User: What surface does this minibinder cover on its target, a TIGR02301 family protein from Acetobacteraceae?

Target: MAYIQRFLAGSALALAVALPAAAQTCLQPAEHAAMAVRALQSQLMVAALSCNQHDDYNAFVTRHQRDLGTAWRNLTGHFRRVHGGRAQREMDGYITTLANAQSQEGIRQGSHFCQNVAPLFQQALSQSGMAALASLSLEQKVLNPYGAEACPAPATRSAQATPRRSTPDQPAPQTQVAIR

Starting binder: SKKEIIKSAARLAVASIQRISEDEKLKRASRTYLGDDGGDGVTEESFEAAVDSLLKAVEKLPDDSPEGAAIKDRLKIALWVAFTEVSLAPYILW

The two are predicted to dock like this:
Amino acid sequence: MAYIQRFLAGSALALAVALPAAAQTCLQPAEHAAMAVRALQSQLMVAALSCNQHDDYNAFVTRHQRDLGTAWRNLTGHFRRVHGGRAQREMDGYITTLANAQSQEGIRQGSHFCQNVAPLFQQALSQSGMAALASLSLEQKVLNPYGAEACPAPATRSAQATPRRSTPDQPAPQTQVAIR
Amino acid sequence: SKKEIIKSAARLAVASIQRISEDEKLKRASRTYLGDDGGDGVTEESFEAAVDSLLKAVEKLPDDSPEGAAIKDRLKIALWVAFTEVSLAPYILW
């Protein structure tokens, strides 16, 4: 945050705005859809590994290969926009974190996980198009640990002052669990 | 390029296995099959064969404790992530 203070101080206090680069991390519409589709793809991969359903996962990938490719490109674009030269490393880290989080949740569900996730394969196989896959992912609340939210709609000028403020750093609960 | 995607995936897989596993045979196998040089000599066919071999080796690891089972899961996930990225390369580059 030192760089933020330097820029703000140099600009004279008139800006006091302190609009940090964090406001630029929101997900534009194509990025938000890609993130949802990536989370769905990851959840189905985890399910295939845990439940021995590799044929269903391969069918999903084959059926949606164009949309999955588009989702990867748009996800890469998001990480390039936010992280610049570090985009590939950050994206690789996110993808790994996503899959691990979904795997841990499946372990928490225990012996019911494979029954619980089975409908998702059929629902995903029945979709057509990027928007339908993204909607399925969001409606089914597929676990996605990525912290950024969708960018505000352009028609809400007054909302510009609000959305960013509501995300902050009041993480008191999770730091006390004393888990590794 | 597709070669760069394969190289990046191989490097990710090796780094993940080195970090996650304590099994020295598996760690050596990952470097041997996917290359110590960050995957520079890896082709799509050799990459797929390497992932298959490493997954078979991971399946043989002990999983009779929660910790062992978790390590096996993380290793399988790392290998599947790398494999999926390579399998989608034509559509990522499209």

Model: It covers a helical surface with hydrophobic side chains among polar and charged ones, mainly using its fourth helix. All structures and binding effects here are computed predictions, not laboratory measurements.

User: What does p.Ile92Trp do to the binder?

Model: It is predicted to destabilize the complex greatly. Ile92, on helix 4, rests against target Trp72, whereas the mutant has no reliable placement. The indole may be too bulky here.

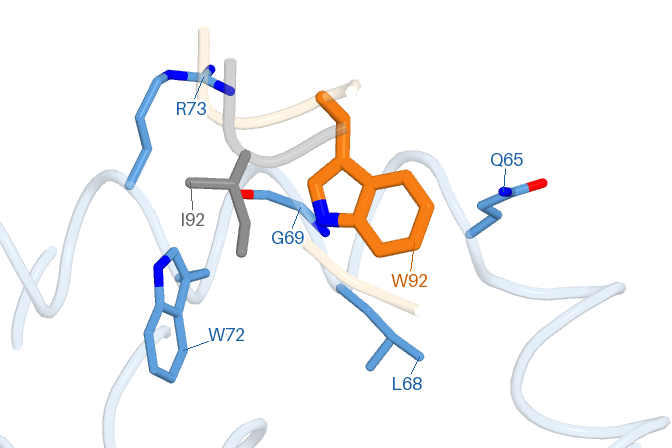
Binder p.Ile92Trp near target Trp72 and Arg73, with the old side chain gray, the new one orange and target residues blue. Throughout, dashed lines are the polar contacts of just the one model drawn; a bond that most other predictions lack is treated as absent in the text.

User: And p.Val81Gly + p.Leu88Arg?

Model: The predicted effect is strongly negative. Binder Val81 normally meets target Met45 and Ile95, and binder Leu88 meets target Leu68, but the mutant cannot be placed with confidence. Glycine may loosen the helix and arginine may bury a charge; their effects cannot be separated.

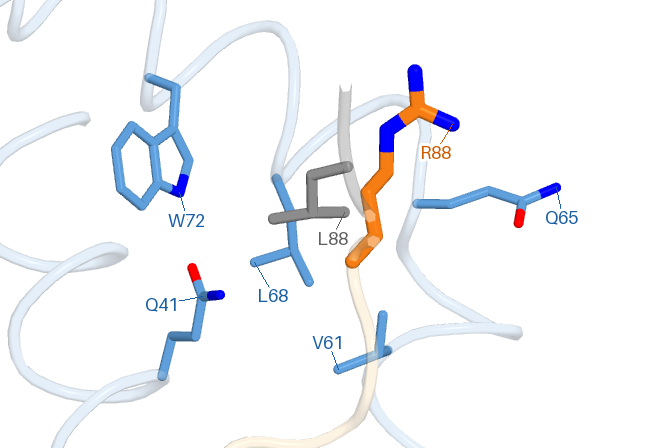
Binder p.Leu88Arg, overlaid on the earlier pose, near target Val61, Gln65 and Leu68.

User: What about p.Trp94Gln?

Model: This is predicted to improve binding, giving the best design so far. Either side chain at this terminal loop position only grazes target Arg66 and Arg73, so the contacts do not explain the gain.

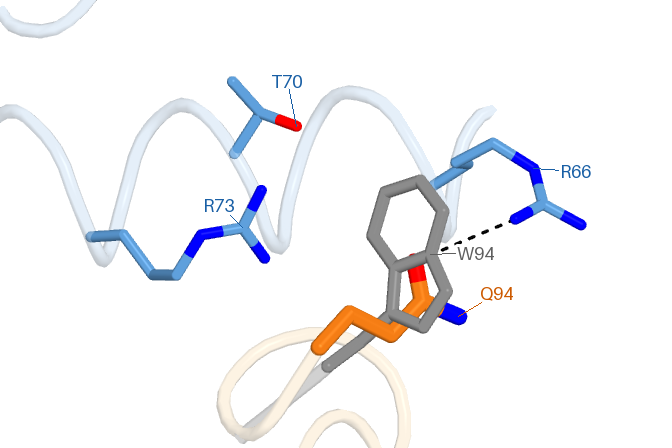
Binder p.Trp94Gln near target Arg66, Thr70 and Arg73.

User: With Gln94 kept, how does p.Glu85Val fare?

Model: It is predicted to impair binding. On helix 4, Glu85 only brushes target Trp72 and Ile95 in this design, while valine sits against Trp72. Closer contact does not explain the loss, though valine's poorer helix propensity might.

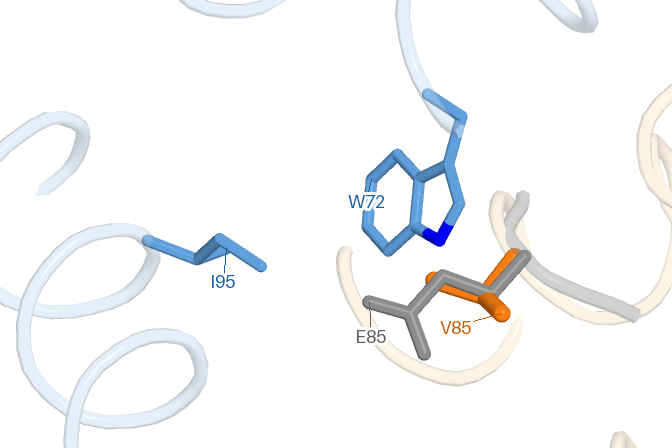
Binder p.Glu85Val near target Trp72 and Ile95.

User: What happens with p.Lys76Glu?

Model: The predicted effect is negative. Both side chains reach target Leu49 from helix 4, but binder Thr84 loses its hydrogen bond to target Tyr57. The charge reversal may act indirectly.

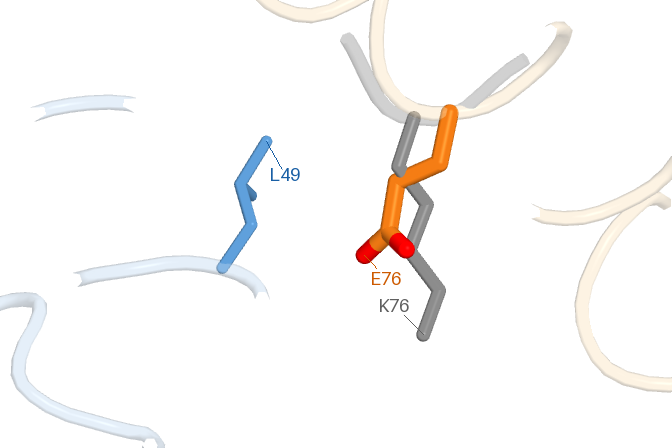
Binder p.Lys76Glu beside target Leu49.

User: And p.Ile92Phe?

Model: Binding is predicted to be severely impaired. Phenylalanine keeps the contact with target Trp72, and binder Leu88 gains target Val61. However, binder Thr84 loses its bond to target Tyr57, and binder Tyr91 leaves target Arg66. The ring probably fits only at its neighbours' expense.

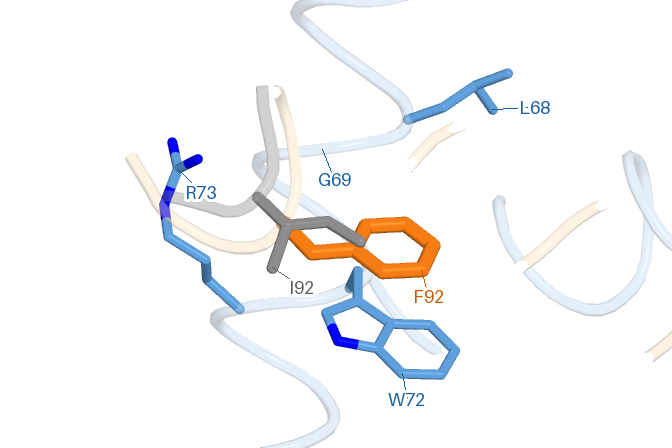
Binder p.Ile92Phe near target Leu68, Gly69 and Trp72.

User: What does p.Lys7Arg change?

Model: The predicted effect is neutral, so Lys7 stays. Neither side chain at this helix 1 position touches the target consistently, and the charge is conserved.

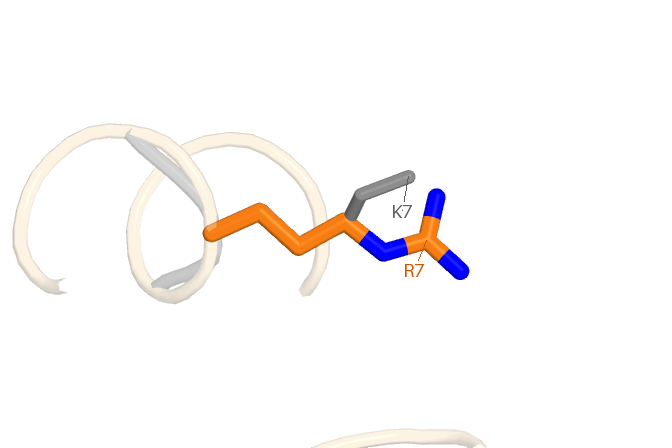
Binder p.Lys7Arg, with the old binder overlaid on the new pose and no target residue close enough to draw.

User: How about p.Leu12Lys?

Model: It is predicted to stabilize the complex greatly and is carried forward. Leu12, on helix 1, lies against target Asp92. Lysine preserves that contact and adds a salt bridge, which likely accounts for the gain by giving the carboxylate a charged partner. Binder Leu88 also picks up target Val61.

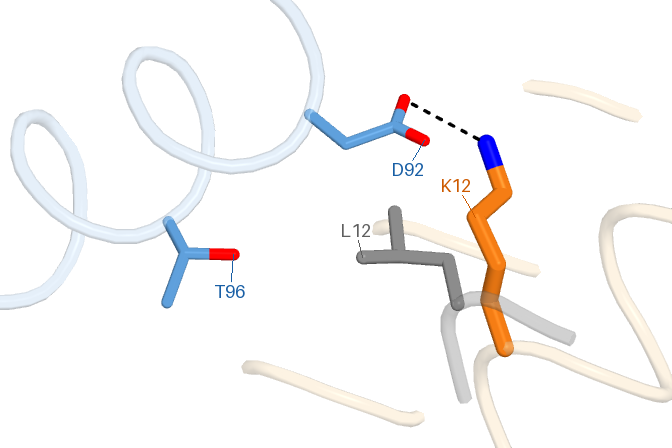
Binder p.Leu12Lys near target Asp92 and Thr96.

User: What follows from p.Glu85Asp + p.Tyr91Glu?

Model: The pair is predicted to impair binding badly. Beforehand, binder Glu85 contacts target Trp72, while binder Tyr91 lies along target Gln65 and Arg66, with a hydrogen bond to Gln65 and a backbone one to Arg73. The mutant has no dependable pose. Losing the aromatic ring is a plausible cause, but the shorter aspartate may contribute.

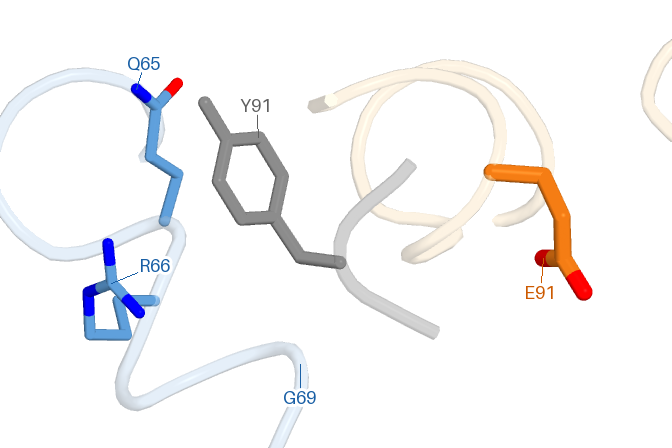
Binder p.Tyr91Glu, overlaid on the earlier pose, near target Gln65 and Arg66.

User: And p.Asp73Leu + p.Thr84Asp?

Model: The predicted effect is positive, and both helix 4 substitutions join Lys12 and Gln94 in the best design so far. Binder Asp73 hardly reaches target Ser103, whereas leucine lies against it and hydrophobic Leu49. Binder Asp84 keeps threonine's hydrogen bond to target Tyr57, leans on that residue and adds a bond to target Gln41.

Elsewhere, binder Ser8 bonds to target Gln88, and binder Ile77 and Trp80 gain target Leu49 and Ala48 respectively, though binder Leu88 loses target Val61. Neither substitution can be credited alone.

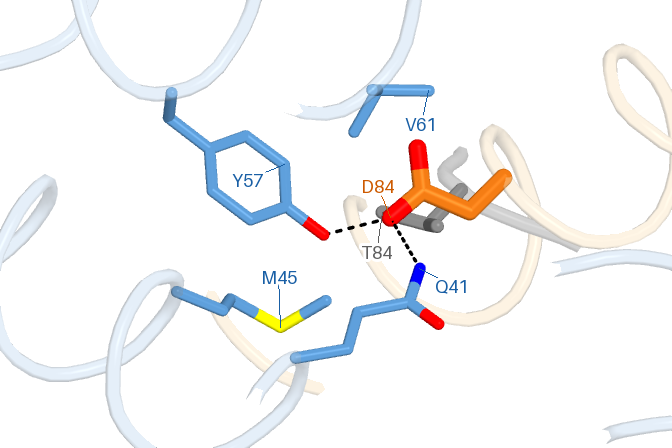
Binder p.Thr84Asp near target Gln41, Met45 and Tyr57.

User: On that background, what does p.Ile92Lys do?

Model: It is predicted to destabilize the complex sharply. Ile92 touches target Trp72 and has a backbone hydrogen bond to target Arg73; lysine instead meets target Asn58 in a shifted pose. The contacts just gained by binder Ser8, Ile77 and Trp80 disappear. A charge seems ill suited to this nonpolar spot.

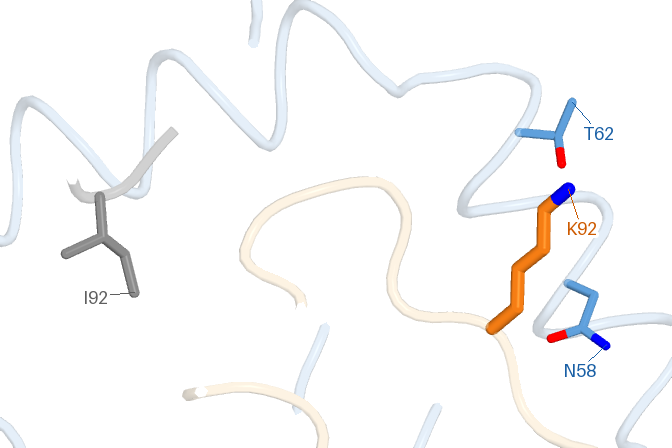
Binder p.Ile92Lys near target Asn58 and Thr62, with the old binder overlaid on the new pose.

User: What about p.Asp84Met?

Model: A large negative effect is predicted. Methionine touches target Gln41, Met45 and Tyr57 but lacks aspartate's hydrogen bonds. The binder moves, its Ser8 losing target Gln88 and its Leu73 and Ile77 losing target Leu49. A short polar side chain here may hold the helix in register.

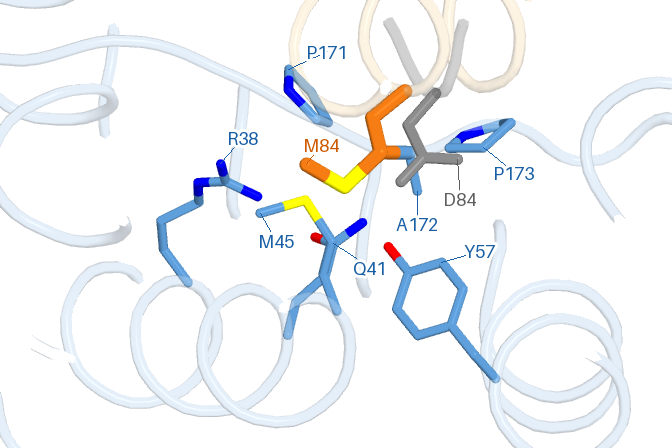
Binder p.Asp84Met near target Gln41, Met45 and Tyr57.

User: How does p.Ile77Leu + p.Glu85Trp compare?

Model: Predicted binding is essentially unchanged, and neither is kept. Binder Leu77 adds target Met45 and Val46 to isoleucine's partners, Leu49 and Ala99, while tryptophan replaces glutamate against target Trp72. Binder Lys12 and Ile92 also gain target Gln88 and Gly69 respectively. Extra contact need not bring a benefit, although opposing effects could be cancelling.

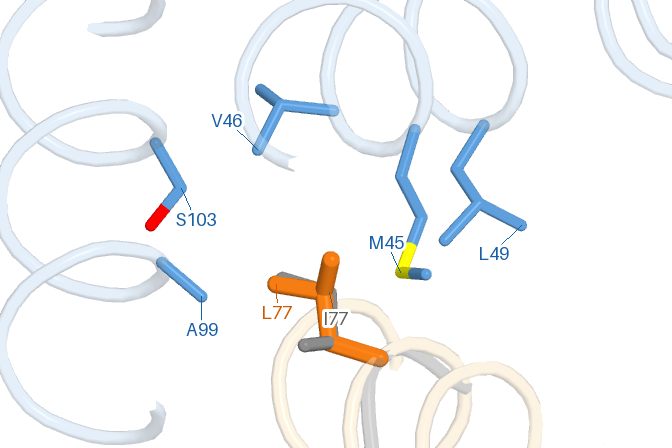
Binder p.Ile77Leu near target Met45, Val46, Leu49 and Ala99.

User: And p.Trp80Asn + p.Leu88Gln?

Model: This mutant is predicted to impair binding. Binder Trp80 spans target Met45, Ala48, Leu49, His54 and Tyr57, while asparagine merely skims Met45 and Leu49. Binder position 88 trades target Gln65 and Leu68 for Trp72 in a different pose. Lost hydrophobic coverage is the likely cost, with each substitution's share unknown.

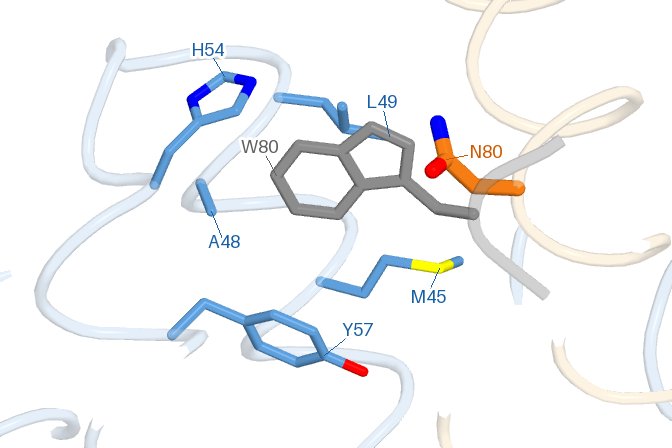
Binder p.Trp80Asn near target Met45, Leu49 and Tyr57.

User: What comes of p.Lys12Met + p.Ile92Asn?

Model: Together they are predicted to destabilize the complex. Methionine still touches target Asp92 but cannot form the salt bridge. Asparagine retains the backbone bond to target Arg73 but loses target Trp72. Either loss could matter, and new contacts from binder Trp80 and Phe83 to the target's C-terminus apparently do not compensate.

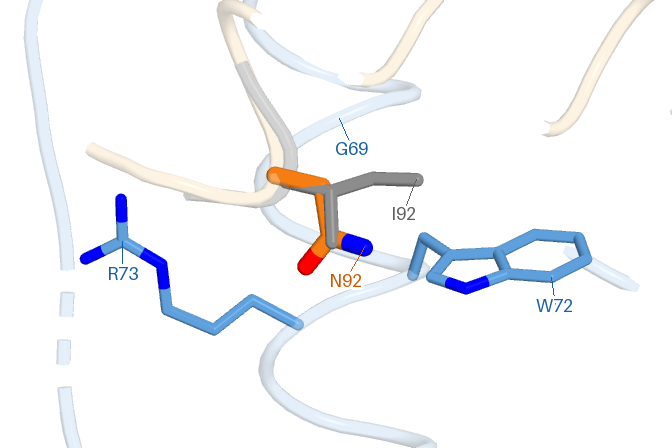
Binder p.Ile92Asn near target Trp72 and Arg73, with the old binder overlaid on the new pose.

User: And p.Glu85Lys?

Model: The predicted effect is strongly negative. Binder position 85 moves from target Trp72 to Asp92 as the pose shifts. Binder Asp84 gains a salt bridge to target Arg38, but binder Lys12, Ile77 and Trp80 lose their packing against target Asp92, Leu49 and Ala48 respectively. The new lysine may compete with Lys12 for the same acid.

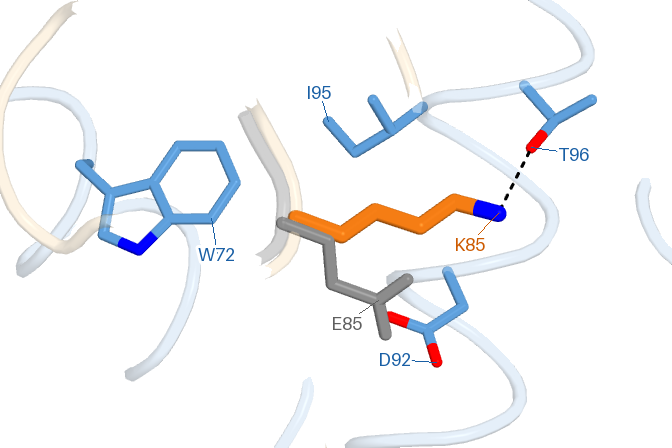
Binder p.Glu85Lys near target Trp72 and Asp92, with the old binder overlaid on the new pose.

User: Which design is best overall?

Model: The one carrying p.Leu12Lys + p.Asp73Leu + p.Thr84Asp + p.Trp94Gln. It has a confidently modelled interface and is predicted to bind far better than the start.

Its sequence: SKKEIIKSAARKAVASIQRISEDEKLKRASRTYLGDDGGDGVTEESFEAAVDSLLKAVEKLPDDSPEGAAIKLRLKIALWVAFDEVSLAPYILQ

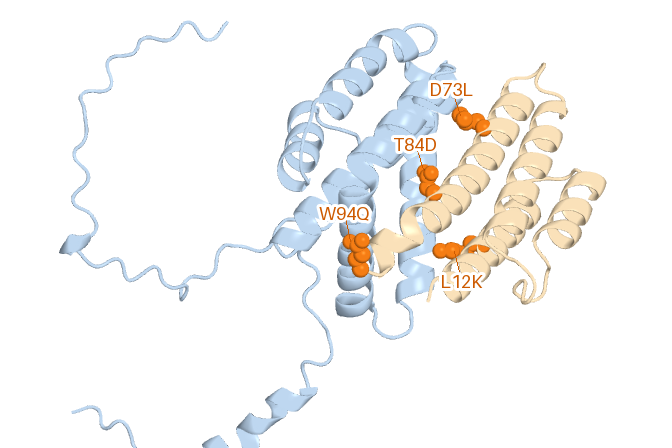
The final complex, with the target pale blue, the binder pale orange and side chains that differ from the start as orange spheres.

User: What does this target want from a binder?

Model: The predictions favor a largely hydrophobic face on helix 4, with binder Leu73, Ile77, Trp80 and Val81 over the patch around target Met45 and Leu49. Further along, binder Leu88 and Tyr91 cover target Gln65, Arg66 and Leu68. Against target Trp72, binder Ile92 is preferred to larger rings or lysine.

They also favor matched polar partners: binder Lys12 for target Asp92, and a short hydrogen-bonding residue such as binder Asp84 for target Gln41 and Tyr57. At the binder's end, glutamine is preferred to tryptophan.

In the binder, they argue against methionine at 84, valine at 85, charge reversal at 76 or 85, and the paired substitutions that strip hydrophobic or aromatic side chains from helix 4.